Editing a minibinder against YbeY

The target is endoribonuclease YbeY from Gemmatimonadota.

Target sequence: MQIKEPVCRVRKTAGILTSRNRLMLDEKPCEVVVTVNEEDVDGIPIGLIERGVRAALRCESVKKAEVSVTLLDDLRILEMNALYLDRERATDVIAFSLGGDAGVIGDVYIGYERARRQASELGESWEVELVRLAIHGVLHVLGYDHPDGPERTESKMFSLQERLVAQLMADESRM

Starting binder sequence: MEYEIIRAYSRIDGDFVIRIDDDGVEVRDADSDEPLKSIVIPVSDQLIIVFVDPNGEIGRLRLRRIR

Structure prediction before any mutation:
Amino acid sequence: MQIKEPVCRVRKTAGILTSRNRLMLDEKPCEVVVTVNEEDVDGIPIGLIERGVRAALRCESVKKAEVSVTLLDDLRILEMNALYLDRERATDVIAFSLGGDAGVIGDVYIGYERARRQASELGESWEVELVRLAIHGVLHVLGYDHPDGPERTESKMFSLQERLVAQLMADESRM
Amino acid sequence: MEYEIIRAYSRIDGDFVIRIDDDGVEVRDADSDEPLKSIVIPVSDQLIIVFVDPNGEIGRLRLRRIR
């Protein structure tokens, strides 16, 4: 089957569209999916990332959500940055809040190669850095923000992010 | 190749047309026929298509290959 013609015409319906399936409103209360765009990338802690995202949602008392975290190589995260920011500079995480009034629906994109380099430069675990970025992105989806520049680490968002990371890692070490 | 839409969310006002062929993916505003900036991210058997209107509003499709 080839696709030489328009595949579909998409009509906006409150910012939500489905084709063959009903809305996923009555499945799991919080749906979290973590994927990597390249196969066989060793060391990416998919399960830990998912648990970190769920911890952030739980901390903010979110009862229903759909969150997708996609880990991207350098090329793809750069393309995403260019699309969204209309400029070409790498960033480690991009978060979109897609739900508006329909609920907590968000996409988080993480540059896993850039995160590895950053973790190495700071002497930190790549695993922990990926989780930190995922939590950071989810907090943006939930409406948190921070100033640009050095005052970022003084924000309420940063304090919450670091507390969630610390708690998650403490919980995981007892397993 | 045939695709099914798994999920679609859009904050963009109005309708849009998505064309997927062997050469790539194109997204257009259905009324003005203006192309929208877009990116395709293949992930396993899925395609993530992210597109942006001139106001910076985001749309995202997630498609799965069925053949």

All the structures and binding effects described here are computed predictions, and none has been measured.

What happens when the starting binder takes S10D, I20F, D21F and V50W? Its Val50 sits against target Met80, Leu83 and Phe96, and Ile20 meets target Val7, while Ser10 and Asp21 only graze the surface.

Prediction: Binding is weaker, so the starting design remains the incumbent, or best so far. Trp50 reaches target Tyr84 and Tyr109 but leaves Phe96, and both new phenylalanines find contacts. The binder shifts, and its Tyr9 loses a hydrogen bond to target Glu66. Tryptophan may be too bulky here, though four edits share the result.

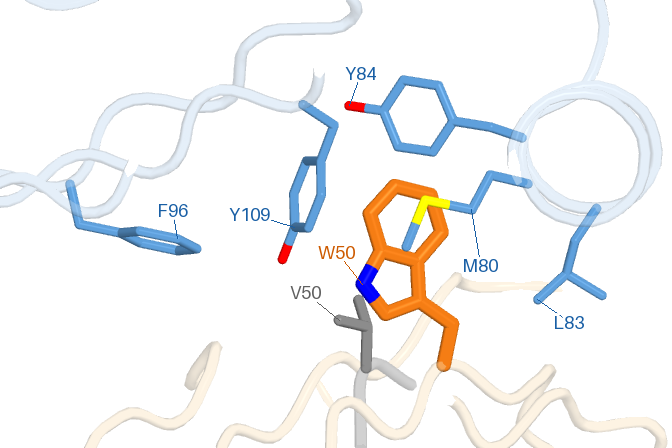
V50W beside target Met80, Leu83, Tyr84, Phe96 and Tyr109, with the old side chain gray, the new one orange and target residues blue. The close-ups each come from a single predicted structure, whose polar contacts are dashed; the text goes by what most predictions agree on, which may be fewer bonds.

How does the binder fare with I39F, V50R and V52Q? All three original strand residues touch target Leu83, and Ile39 and Val50 also meet Met80.

Prediction: The variant binds far more weakly, and no reliable binding arrangement emerges. Putting a charge and a polar amide against this greasy patch is a plausible cause.

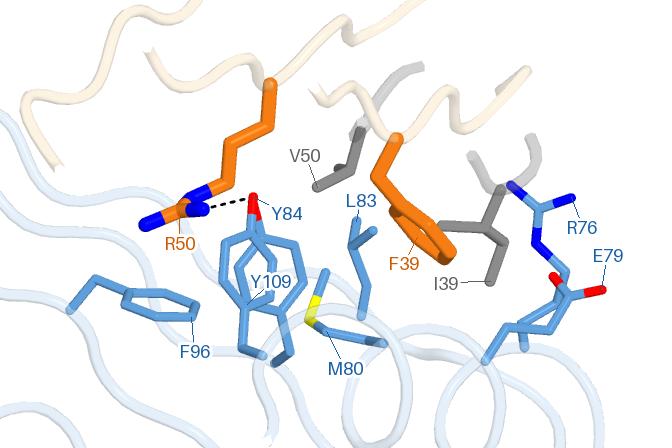
V50R and I39F with target residues including Met80, Leu83 and Phe96.

What about M1V, R19K, V40L and R60W? Binder Arg60 forms a salt bridge with target Asp107 and leans on Leu98, and Arg19 lies against target Glu5 and Pro6. Met1 and Val40 touch little or nothing.

Prediction: Binding weakens. Trp60 hydrogen-bonds to target Asp107 and Tyr109 but cannot supply a positive charge, which may matter. The binder also moves, and its Ile12 and Asp13 lose their hold on target Lys12.

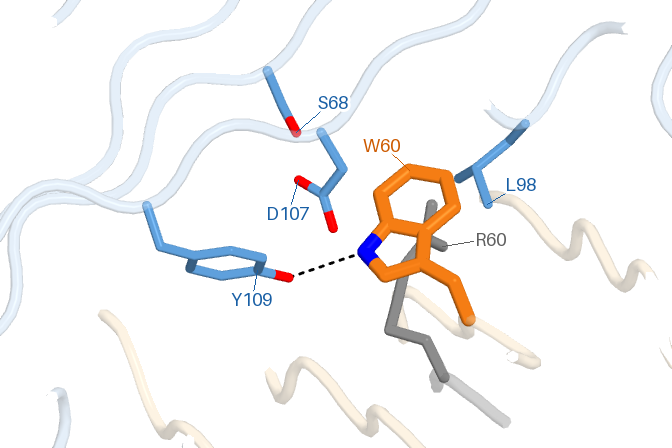
R60W among target Ser68, Leu98, Asp107 and Tyr109.

What do R7W and F16M do? Binder Arg7 pairs with target Glu31 and Glu66, and Phe16 shares a backbone hydrogen bond with target Val10.

Prediction: This variant binds much more weakly. Met16 keeps the backbone bond, whereas Trp7 trades both salt bridges for packing against target Glu66 and Ile105. Binder Tyr9 loses those same two partners as the pose shifts, suggesting that the large ring displaces its neighbour.

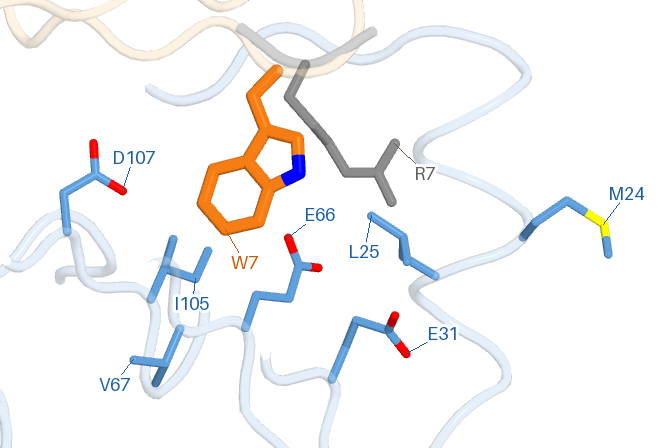
R7W with nearby target residues including Glu31, Glu66 and Ile105.

And E2M with V52Y? Binder Glu2 has no lasting contact, and Val52 rests on target Leu83.

Prediction: Binding is far weaker, and the binder cannot be placed with confidence. Position 52 may lack room for a ring, although neither edit is tested alone.

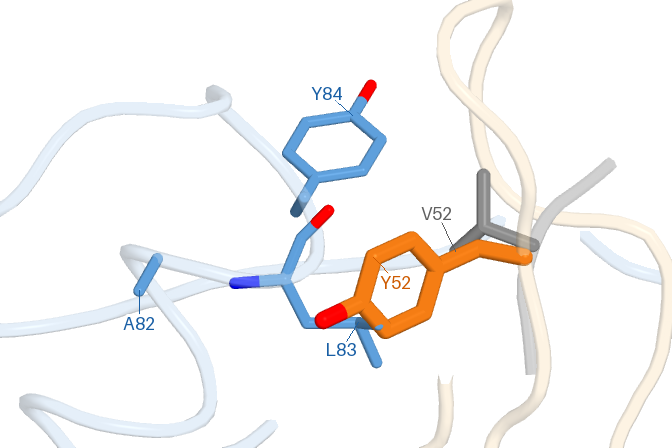
V52Y, laid onto the earlier design's pose, near target Ala82, Leu83 and Tyr84.

What follows from K37R and I39V? Binder Lys37 just brushes target Leu83, and Ile39 lies along helix residues Glu79, Met80 and Leu83.

Prediction: The variant binds more tightly and becomes the incumbent. Val39 keeps all three partners, while Arg37 settles against target Leu83 and hydrogen-bonds to its backbone. Arginine's long reach and several hydrogen-bond donors probably suit this part of the helix.

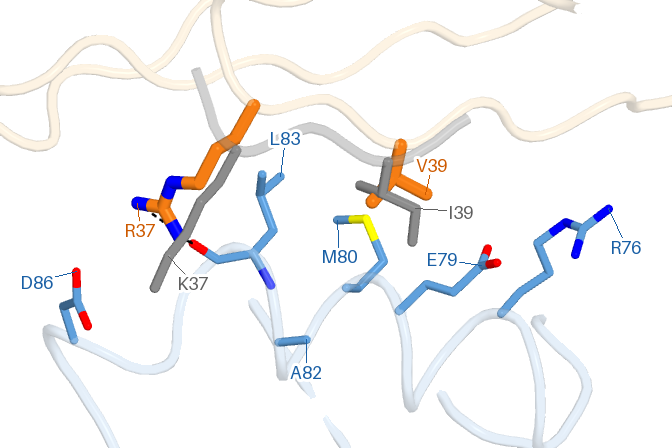
I39V and K37R beside target Glu79, Met80, Ala82 and Leu83.

How do A8P and D15N affect this new incumbent? Its Ala8 makes no persistent contact, and Asp15, in a loop, forms a salt bridge with target Arg9.

Prediction: Binding is much weaker. Asn15 gives up the bridge and meets target Arg11 and Lys12 instead. Proline lacks a backbone NH and could distort the binder's first strand, consistent with a shifted pose in which binder Ile5 and Tyr9 lose contacts.

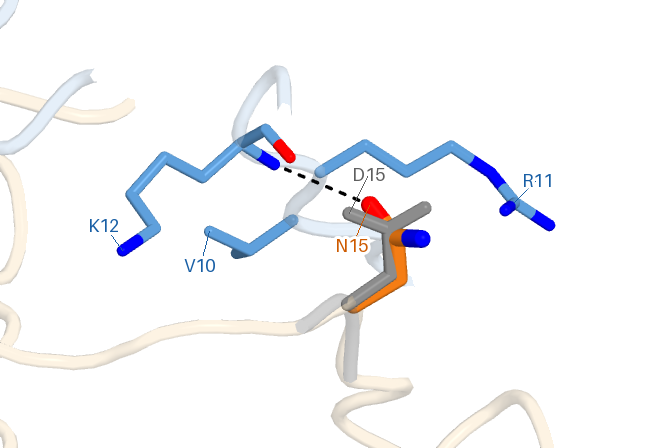
D15N near target Val10, Arg11 and Lys12, with the old binder laid onto the new pose.

What if the edits are S10Y, I20W, V43R and V50L? Binder Ser10 and Ile20 have no regular partners, Val43 touches target Asn37, and Val50 meets target Met80, Leu83 and Phe96.

Prediction: The variant binds far more weakly, with no dependable pose to inspect. Every edit adds bulk, so crowding is possible, but its source is unclear.

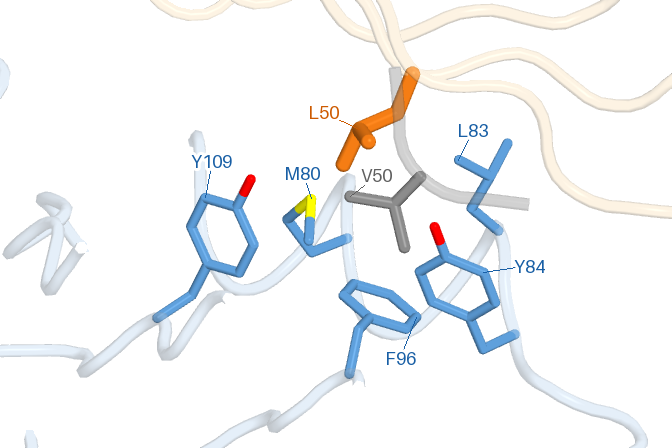
V50L amid target Met80, Leu83, Tyr84, Phe96 and Tyr109.

What comes of I18V, R19T, I20V and I58V? In the incumbent, Ile18 skims target Cys8, Arg19 and Ile20 hold no steady contact, and Ile58 touches target Tyr84 and Phe96.

Prediction: Binding is stronger, and all four edits carry forward. Val18 meets target Val10, and Val58 keeps both aromatic partners. Binder Val50 now reaches target Tyr109, and Arg60 lies closer against Asp107. Smaller side chains that still favor strands may let the sheet seat more snugly.

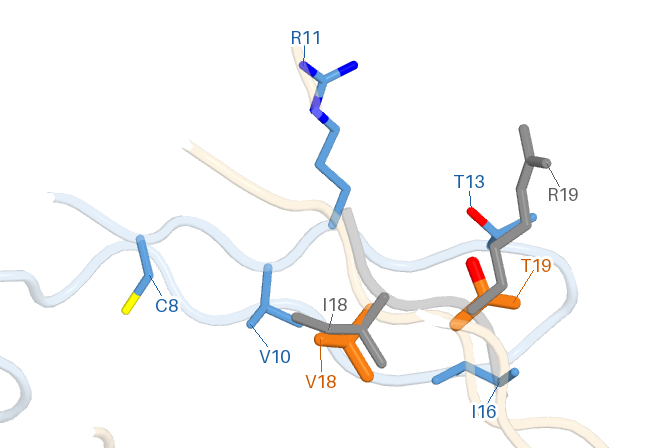
I18V and R19T near target Cys8, Val10, Arg11, Thr13 and Ile16.

How does the design respond to D15S and R37E? Binder Asp15 pairs with target Arg9, while Arg37 touches target Leu83 and hydrogen-bonds to the backbone of Ala82.

Prediction: It binds more weakly. Ser15 loses the salt bridge, and Glu37, unable to donate a hydrogen bond, only grazes target Leu83. Either loss could explain the decline, which comes with a shift in pose.

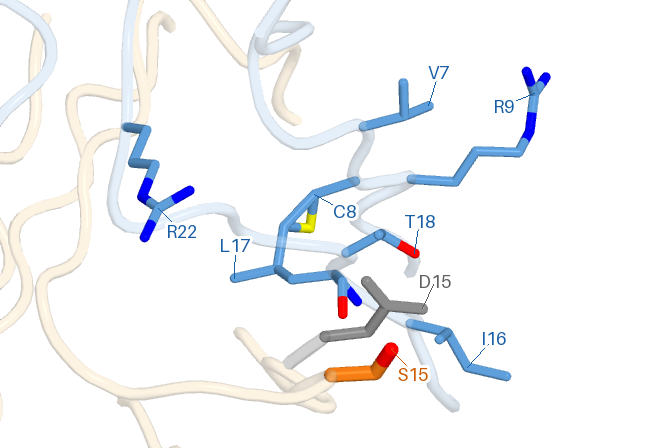
D15S with surrounding target residues including Arg9 and Ile16.

What is the effect of A8F, S10M and V18Y? Binder Ala8 touches target Leu25, Ser10 brushes target Pro6, and Val18 rests on target Val10.

Prediction: Binding is weaker. Phe8 meets target Leu17, Met10 meets Thr18, and Tyr18 finds Ala14, Gly15 and Leu17 as the pose changes. These new contacts alone do not explain the decline.

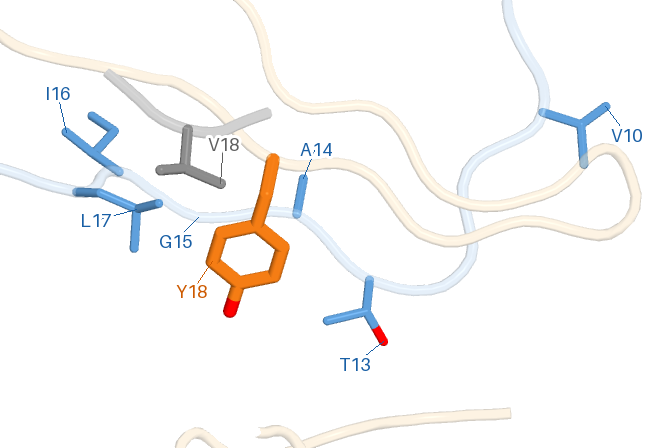
V18Y beside target Val10 and the stretch from Thr13 to Leu17.

What about D13P, L36Y and S44R? All three positions lie in binder loops without steady target contact.

Prediction: Tighter binding makes this variant the incumbent. Arg44 forms salt bridges with target Glu38 and Asp40, and binder Tyr9 gains a contact with target Asp26. Pro13 and Tyr36 still have no steady partner, so matching an acidic loop with a positive charge seems the likeliest benefit.

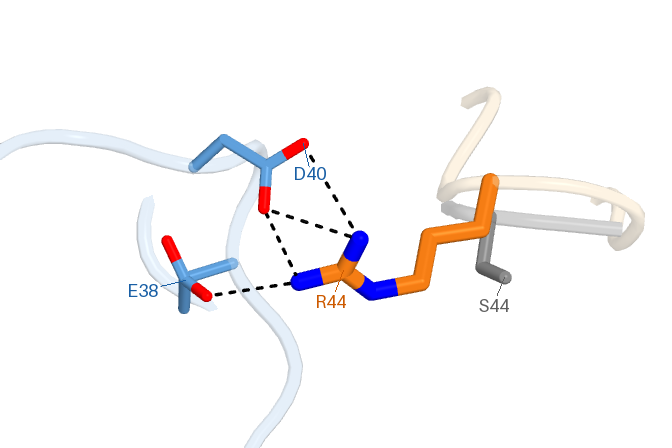
S44R with target Glu38 and Asp40.

How do E2R, I5V and D21E compare? Binder Ile5 sits on target Cys8 and Val10, Asp21 skims target Arg11, and Glu2 has no fixed partner.

Prediction: Binding is about the same, and the incumbent stays. Val5 only brushes target Val10, while binder Val43 gains a backbone hydrogen bond to target Glu39. Small losses and gains may cancel.

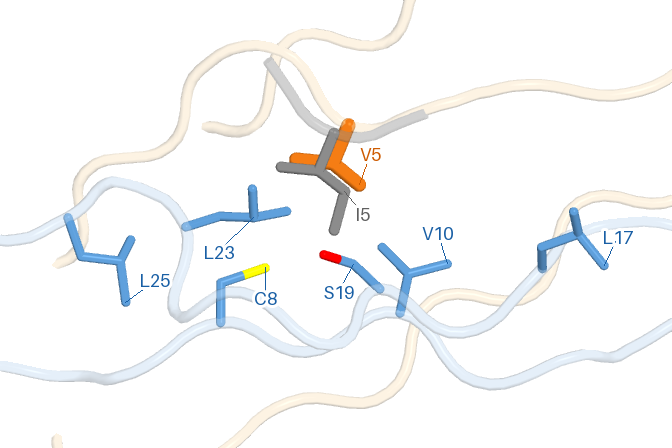
I5V near target residues including Cys8, Val10 and Leu25.

What happens with V17I and R67Q? Binder Val17 lightly touches target Arg9, and Arg67 has no lasting contact.

Prediction: Binding is essentially unchanged despite a shifted pose, so neither edit is kept. Neither new side chain holds the target, suggesting that these positions are peripheral.

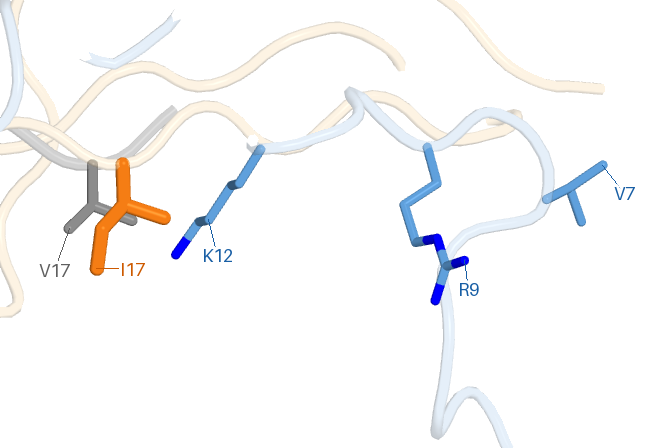
V17I near target Val7, Arg9 and Lys12.

What results from E2A, R11K, T19G and R44A? Binder Arg44 bridges target Glu38 and Asp40, and Arg11 rests on target Leu98. Thr19 and Glu2 make little or no contact.

Prediction: The variant binds more weakly. Lys11 keeps target Leu98 and adds a hydrogen bond to the backbone of Ser97, and Ala44 bonds through its backbone to target Glu39. These probably cannot replace the lost salt bridges, though glycine may also loosen the binder's second strand.

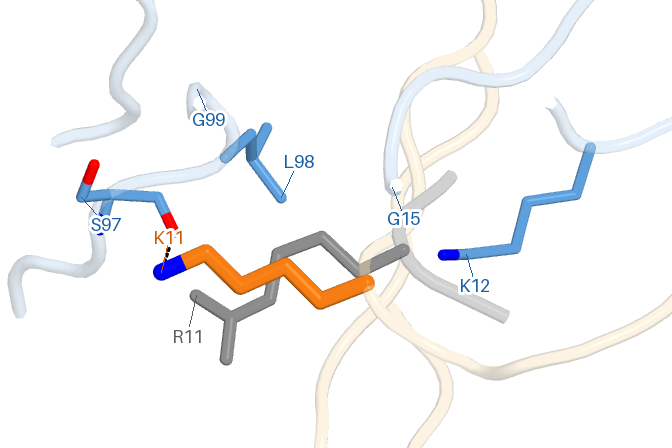
R11K with target residues including Ser97, Leu98 and Gly99.

The best design overall carries D13P, I18V, R19T, I20V, L36Y, K37R, I39V, S44R and I58V. Its modelled interface is confident, and it is predicted to bind far more tightly than the starting binder.

Final binder sequence: MEYEIIRAYSRIPGDFVVTVDDDGVEVRDADSDEPYRSVVIPVRDQLIIVFVDPNGEVGRLRLRRIR

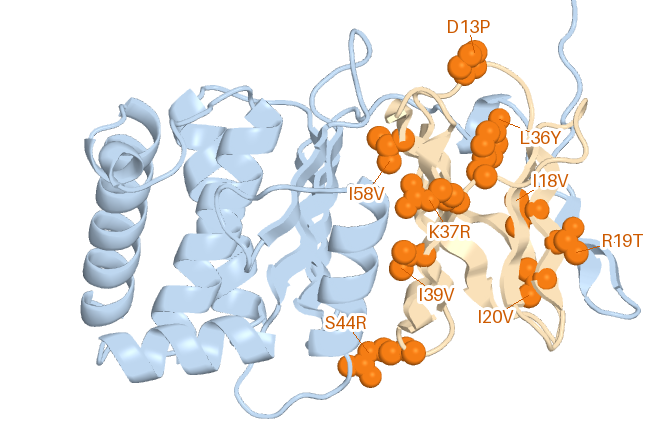
The final complex, with the target pale blue, the binder pale orange and side chains that differ from the start as orange spheres.

What does this target want from a binder? The predictions favor compact hydrophobic side chains at the center: binder Val39, Val50, Val52 and Val58 over the patch formed by target Met80, Leu83 and Phe96, with Ile41 against target Leu72 and Tyr109. Around them, they favor arginines: binder Arg7 for target Glu27 and Glu66, Arg60 for Glu66 and Asp107, Arg44 for Glu38 and Asp40, and Arg37 for the backbone of Ala82 and Leu83. Binder Tyr9 combines packing against target Leu98 and Ile105 with a hydrogen bond to Glu66.

The predictions disfavor larger or polar residues at binder positions 50 and 52, the loss of those four arginines, and probably proline or glycine within the strands. Because every variant combines edits, each single-position preference remains an inference.